Side-chain chemistry at an antibody interface with a Se/S carrier protein-like domain

A surface where a helix lies beside β-strands poses a mixed chemical problem: a binder must cover nonpolar side chains while finding partners for any polar groups it shields from water. The target here was such a case, a putative Se/S carrier protein-like domain-containing protein from Clostridiaceae, and the binder was an antibody Fv. All structures and binding outcomes were computed, not measured.

Target sequence: MEEKYLAVFASYTHTSMLNRKLRDMKVESEIISTPSKISVGCSRSVKFNASDYNTVIQIINQNNLSCRGIFGKVTYKGYITYVFV

Starting Fv: VH: DVQLQESGPSLVKPSQTLSLTCSVTGDDLENFFWSWIRKFPGNRLEYMGFVAPGGFTGYNPSLKSRISITRDTSKNQYYLDLNSVTTEDTATYYCANLSRDYWGQGTLVTVSA VL: DIVLTQSPATLSVTPGNSVSLSCRASQSIDTKLHWYQQKSHESPRLLIKYGMTLESGIPSRFSGSGSGTDFTLSINSVETEDFGMYFCQQKDIWSSTFGGGTKLEIK

Predicted structure:
Amino acid sequence: MEEKYLAVFASYTHTSMLNRKLRDMKVESEIISTPSKISVGCSRSVKFNASDYNTVIQIINQNNLSCRGIFGKVTYKGYITYVFV
Amino acid sequence: DVQLQESGPSLVKPSQTLSLTCSVTGDDLENFFWSWIRKFPGNRLEYMGFVAPGGFTGYNPSLKSRISITRDTSKNQYYLDLNSVTTEDTATYYCANLSRDYWGQGTLVTVSA
Amino acid sequence: DIVLTQSPATLSVTPGNSVSLSCRASQSIDTKLHWYQQKSHESPRLLIKYGMTLESGIPSRFSGSGSGTDFTLSINSVETEDFGMYFCQQKDIWSSTFGGGTKLEIK
């Protein structure tokens, strides 16, 4: 079971840039619809493996991406939420 | 527009339970984690714990034997209970949603005989 | 248990000068470190997230650097509204801790 994080940005341009840079590096990533419980930032987010967190943060910082947050999915007794990492 | 507001007694006697309420307007308690943080005299901050959707909680280990965070989603309120207080629990207590950087204005609670 | 040590405890500065505030973690926390400002009679405000990412609406004179265990908040050309307390915070999904704070005061 591979733990996933979501990177949420202010704009689709930044969402797309992160996803492209990760794919160019052969790092698994996917653009998804931002879960409705995450009420900040763009309606599209980048899903990535938690083990790639440092790579993602380096890209965000090196490119001055307007990150609204990195979120992890938490499941508790069948209830799903998202936690700011 | 999201607002958080703390309420409860400003004076609590040692050995009693400190009980506070956070009232949330403009957002739903089923979204993200909702936390309690306190600021001691001398300006040190301490993260106390959180409640999340489904009633899931996490507590600072130093408080785990004394702390309880609960909620009432029908009132859109969540609560802090801190048992067996001492004068060292005198602090300004904040409710907050750290994921969105929303904070209440804080309430000073003094523990005094 | 992660301990964040901030230094100095108090930093006196004349407006217009630049300062650096230190936060050191007891073990590596990658870039899961955030900086808050708290002015007198106000609630804390997020300044920097993930070590160096500037929060929206925060002046560009604030910057963050570091990773692992050693982190720095820099304020270029301190303004009078910058005086107050500064806290670092380590945050992971299940845990959070604050540093002891640095008081920035007028010299």

Numbering is sequential along each chain, and residues labelled heavy or light belong to the binder. The starting design, which served as the first lead, set its light chain against the helix bearing target Y53, I57 and N61, and its heavy chain against the strands and neighbouring loops.

1. With heavy F32->N, P53->Y and F56->I, predicted affinity fell. Heavy F32 had rested against target I38 and F71, heavy P53 against target T81, and heavy F56 against target Y76. The candidate could not be placed reliably, leaving the cause unresolved.

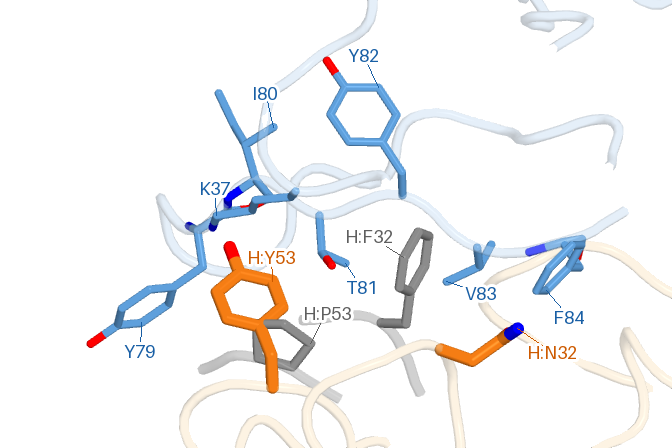
Heavy P53->Y and F32->N near target K37, T81 and V83, with old side chains gray, new ones orange and target residues blue. Only one of the repeated predictions is pictured each time, with dashes for its possible hydrogen bonds; some don't hold up in repeat predictions, and the text doesn't count them.

2. The candidate carrying heavy E30->A and F56->I was a much weaker predicted binder than the current lead. Its pose was uncertain. Heavy E30 had only grazed target K37, so the lost aromatic contact between heavy F56 and target Y76 was a plausible, though unisolated, cause.

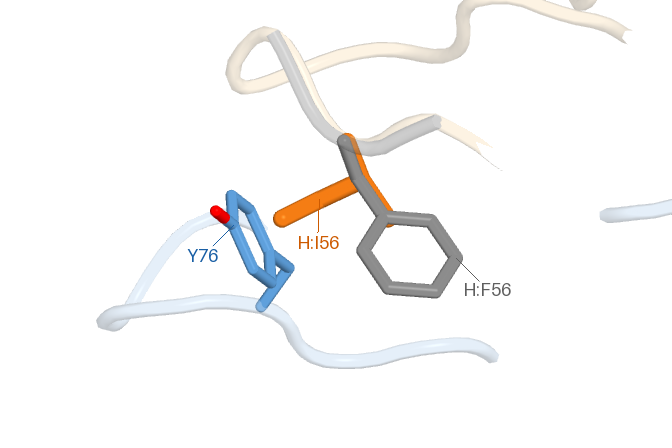
Heavy F56->I beside target Y76, with the variant laid onto the earlier pose.

3. With light D30->G, Y50->F and I93->T, the modelled interaction lost much of its strength. No dependable pose emerged. The mutations removed the side chain touching target N54, deleted a hydroxyl bonded to the backbone of target I70, and put a polar group where isoleucine had met target G72 and V83.

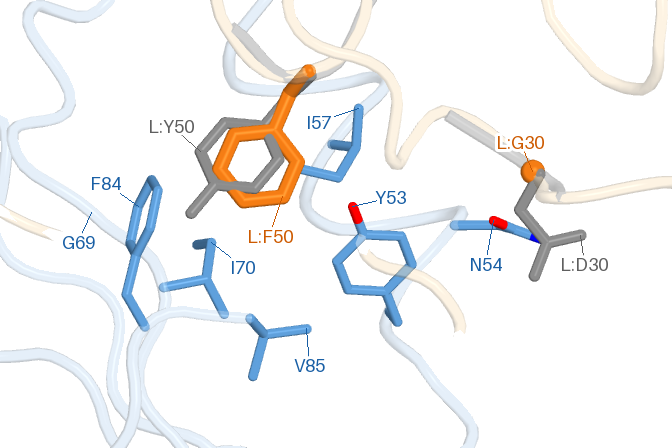
Light Y50->F and D30->G near target Y53, N54 and I70, superimposed on the earlier pose.

4. Introducing heavy N31->S, heavy P53->S and light D30->N lowered predicted affinity. The original residues had lain at target K37 (marginally), T81 and N54, respectively. Without a trustworthy pose, the contacts offered no explanation.

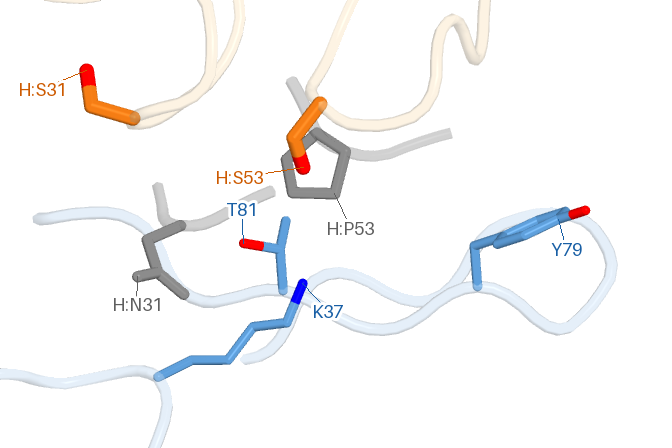
Heavy P53->S and N31->S near target K37, Y79 and T81.

5. Heavy F56->L, heavy R100->Q and light D92->Y gave a far weaker predicted binder. Its placement was again unreliable. Heavy R100 had hydrogen-bonded to target S39, and light D92 had brushed target V85. As in candidates 1 and 2, an aliphatic residue replaced the ring facing target Y76, suggesting that the ring mattered.

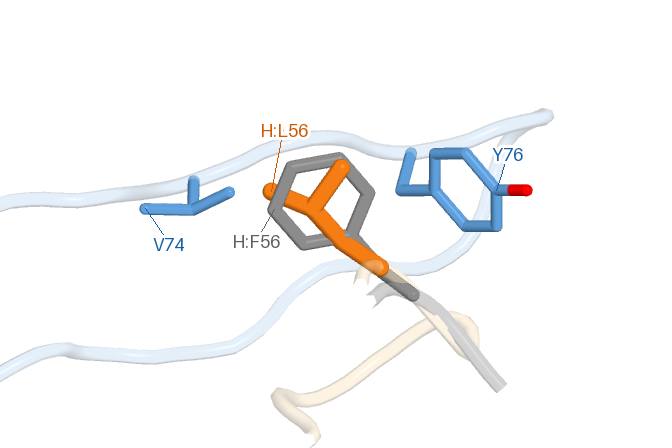
Heavy F56->L near target V74 and Y76, overlaid on the earlier pose.

6. With heavy F32->D, F33->L and P53->E, the modelled interaction gained strength. Heavy D32 exchanged nonpolar contact with target I38 and F71 for hydrogen bonds to target S39 and the backbone of target K37. Heavy L33 still met target V83, while heavy E53 now lay against target K37. Acidic groups plausibly suited this lysine-bearing loop, although the mutations were not separated. The candidate became the current lead.

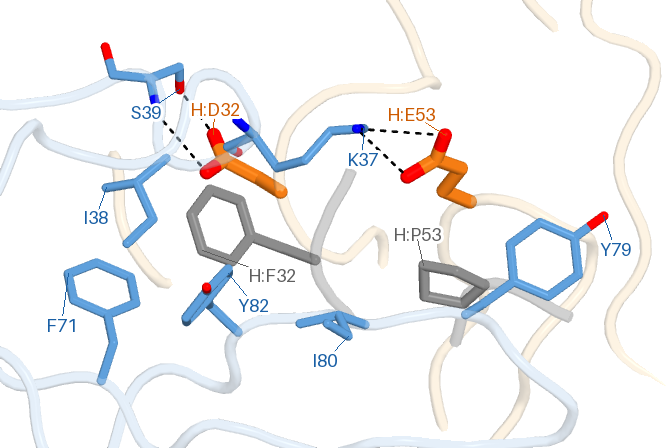
Heavy F32->D and P53->E near target K37, I38, S39 and F71.

7. When heavy D32->G, light K32->I and light M52->E were introduced, predicted affinity fell sharply. The binding mode was left undefined. Heavy D32 lost the side chain bonded to target S39, light K32 lost the amine bonded to target Y5, and a charge replaced the methionine against target N61. Any of these might have contributed.

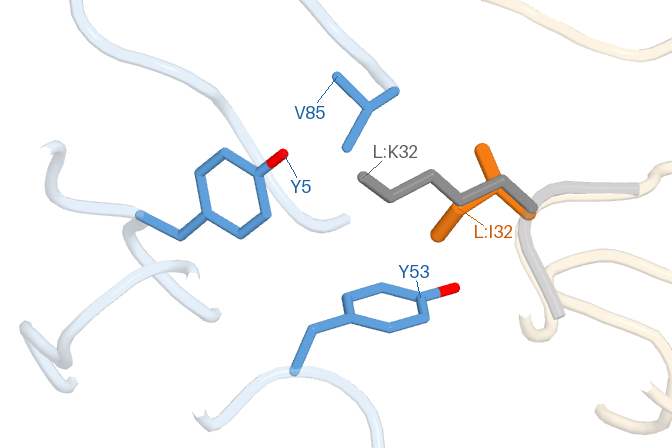
Light K32->I near target Y5, Y53 and V85, laid onto the earlier pose.

8. Light Y50->D alone produced a much weaker predicted binder. The tyrosine had nestled among target I57, G69, I70 and V85, hydrogen-bonding to the backbones of I70 and V85. No reliable pose was obtained, but a short, charged aspartate could presumably neither fill this largely nonpolar space nor reach those partners.

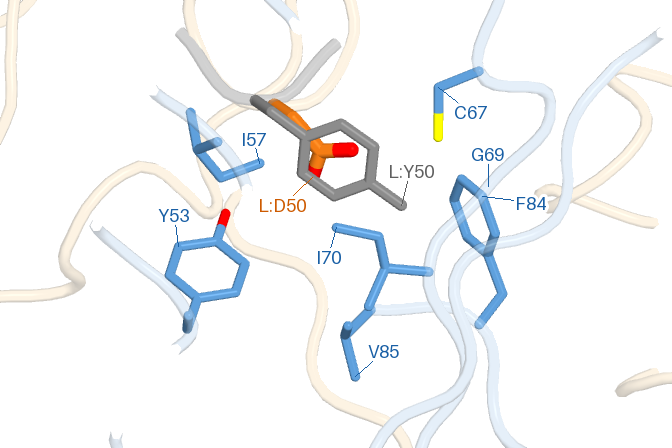
Light Y50->D near target I57, G69, I70 and V85, placed on the earlier pose.

9. Heavy S99->G with light T31->L strengthened the modelled interaction. Light L31 gave up threonine's side-chain hydrogen bond to target Y53 but covered target N54 as well as I57, suggesting that nonpolar bulk suited the helix. Heavy G99 largely withdrew from target F71 and F84, while light H34 and K49 gained contact with target F84. Heavy D32 also lost some of its loop hydrogen bonds. Both mutations were carried forward.

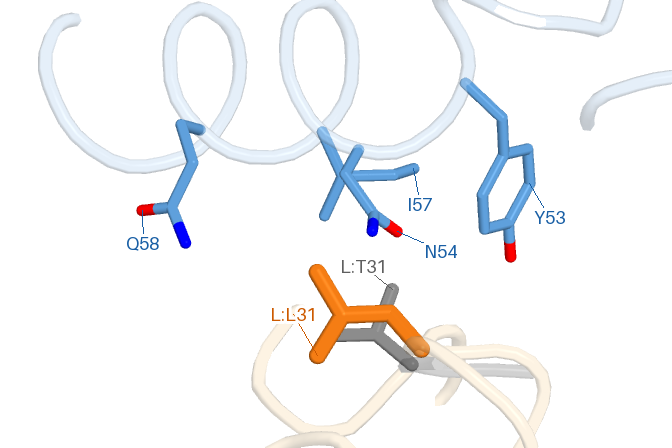
Light T31->L near target Y53, N54, I57 and Q58.

10. With light D30->K, K32->L and G51->V, predicted affinity rose. Light K30 met target Y53, whereas the aspartate had met target N54. Light L32 remained against target Y53 and V85 without the bond to target Y5, and light V51 skimmed target N61. Elsewhere, heavy D32 gained a hydrogen bond to the backbone of target F84. Leucine may have matched its nonpolar neighbours better than lysine, and all three mutations entered the current lead.

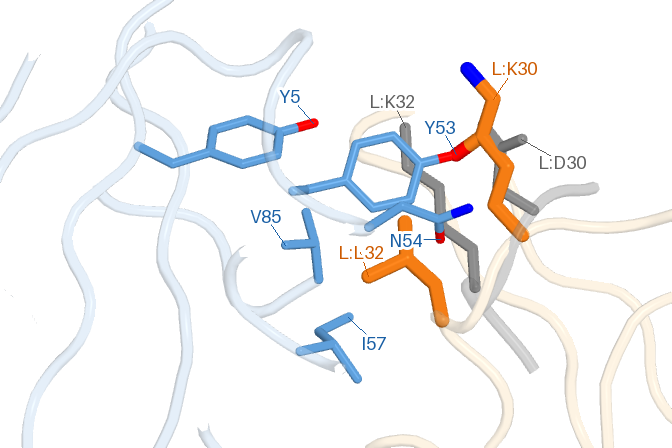
Light K32->L and D30->K near target Y5, Y53, N54 and V85.

11. Heavy A52->I yielded a stronger predicted binder. Alanine had scarcely reached target T81, whereas isoleucine sat against it, probably filling a gap. Heavy N31 also gained contact with target K37 and Y82, including a hydrogen bond to the latter's backbone, although light K49 lost its bond to the backbone of target R68. This single mutation was retained.

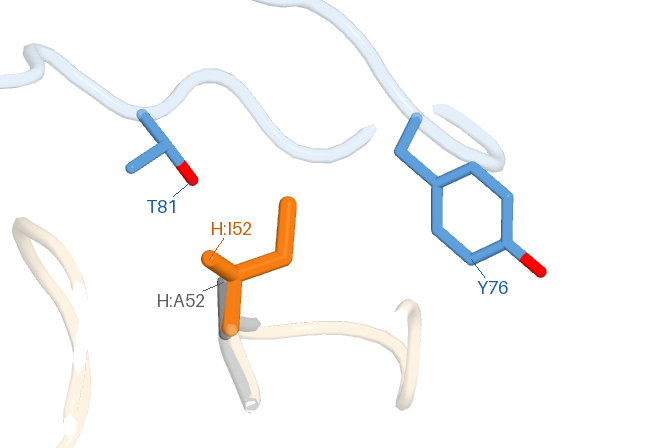
Heavy A52->I near target Y76 and T81.

12. With heavy G54->E and light W94->L, the modelled interaction weakened. The glutamate only grazed target Y76, and the leucine lost most of tryptophan's contact with target V74. Heavy N31 and D32 also lost their backbone partners at target Y82 and F84. A charge had apparently been added without compensation while a broad nonpolar surface was removed.

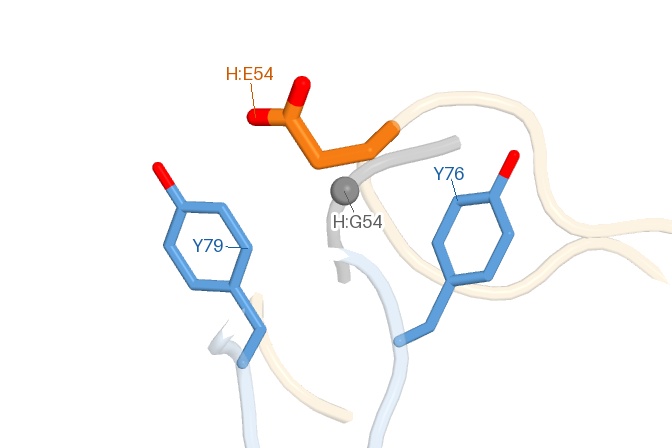
Heavy G54->E near target Y76 and Y79.

13. Introducing heavy D32->E, heavy G54->N and light L31->I reduced predicted affinity greatly. Heavy N54 gained contact with target Y76 and Y79, including a hydrogen bond. However, heavy E32 left target V83 and F84, and light I31 lost its seat on target N54 and I57. Side-chain length and branching therefore seemed to matter even where chemical class was conserved.

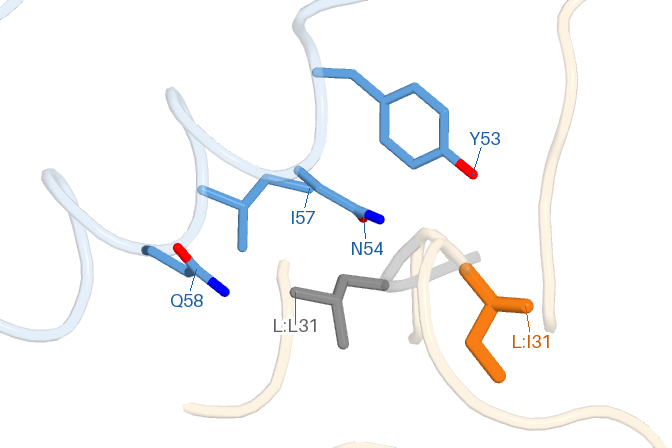
Light L31->I near target Y53, N54, I57 and Q58.

14. The candidate with heavy D32->N, heavy G54->L and light Y50->W was predicted to bind far more weakly. The pose shifted, and light W50 lay against target Y53, away from the tyrosine's site. Heavy L54 reached target Y79, but heavy N32 lacked the bond to target F84. The larger indole may not have fitted where the phenol had.

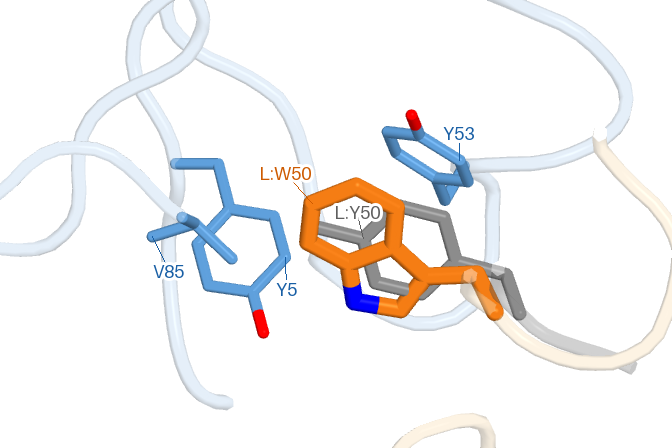
Light Y50->W near target Y5, Y53 and V85, with the old binder laid onto the new pose.

15. Light L31->F with light Y50->F cost the modelled interaction much of its strength. The binder moved, bringing light F31 to target A50 and S51, and light F50 to target Y5 and Y53. Phenylalanine lacks the hydroxyl that had bonded to target I70 and V85, a likely cause consistent with candidate 3, though added bulk at light 31 could also have contributed.

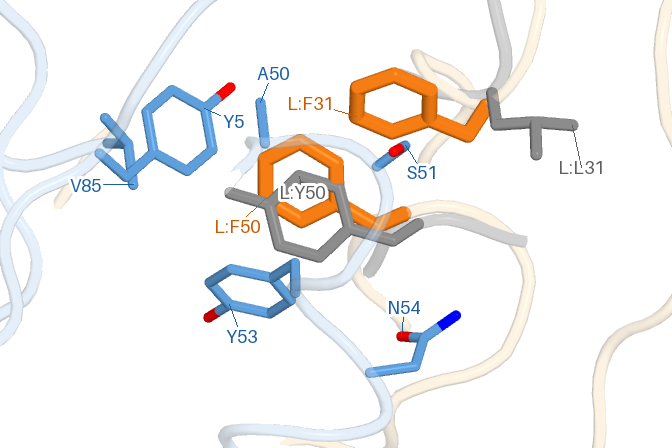
Light Y50->F and L31->F near target Y5, A50, S51 and Y53, with the old binder superimposed on the new pose.

16. With heavy N31->R and G54->R, predicted affinity dropped steeply. Heavy R54 lay along target Y76 and Y79, but heavy R31 made only glancing contact, forfeiting asparagine's hydrogen bonds to the backbones of target K37 and Y82. Arginine was probably too long for that role, and its charge may have been unwelcome beside target K37.

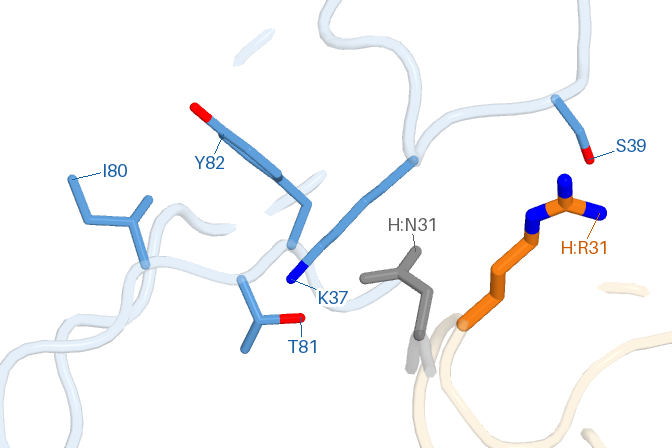
Heavy N31->R near target K37, S39 and Y82.

Candidate 11 was the best design overall, with a confidently modelled interface and far stronger predicted binding than the start. It carried heavy F32->D, F33->L, A52->I, P53->E and S99->G, with light D30->K, T31->L, K32->L and G51->V.

Final Fv: VH: DVQLQESGPSLVKPSQTLSLTCSVTGDDLENDLWSWIRKFPGNRLEYMGFVIEGGFTGYNPSLKSRISITRDTSKNQYYLDLNSVTTEDTATYYCANLGRDYWGQGTLVTVSA VL: DIVLTQSPATLSVTPGNSVSLSCRASQSIKLLLHWYQQKSHESPRLLIKYVMTLESGIPSRFSGSGSGTDFTLSINSVETEDFGMYFCQQKDIWSSTFGGGTKLEIK

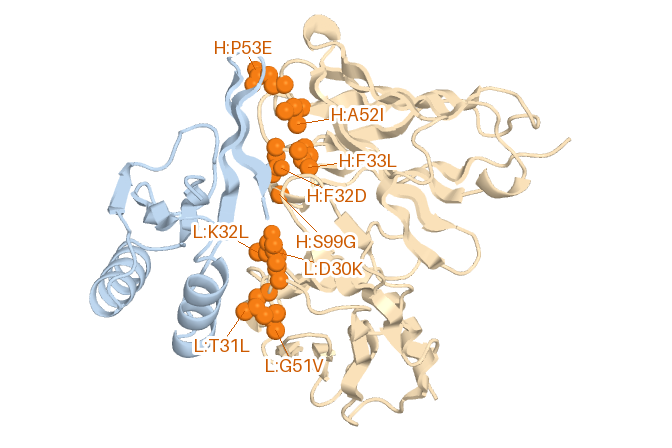
The final complex, with the target pale blue, the binder pale orange and side chains differing from the start as orange spheres.

Overall, the predictions favored a tyrosine at light 50, its ring among target I57, G69, I70, F84 and V85 and its hydroxyl bonded to the target backbone. Around it, they favored leucines at light 31 and 32 to cover the helix and target V85. Along the strands they preferred nonpolar side chains: heavy I52 on target T81, heavy L33 and light I93 on target V83, and the aromatic heavy F56 and light W94 on target Y76 and V74. Short polar residues, heavy N31 and D32, suited the backbone at target K37, Y82 and F84, while heavy E53 formed a salt bridge with target K37 and heavy R100 bonded to target S39.

The predictions disfavored replacing light Y50, removing the rings at heavy 56 or light 94, lengthening heavy N31 or D32, and adding a side chain at heavy G54, even one that made new contacts. Only heavy A52->I and light Y50->D were tested alone, so the other preferences remain inferences from combined mutations.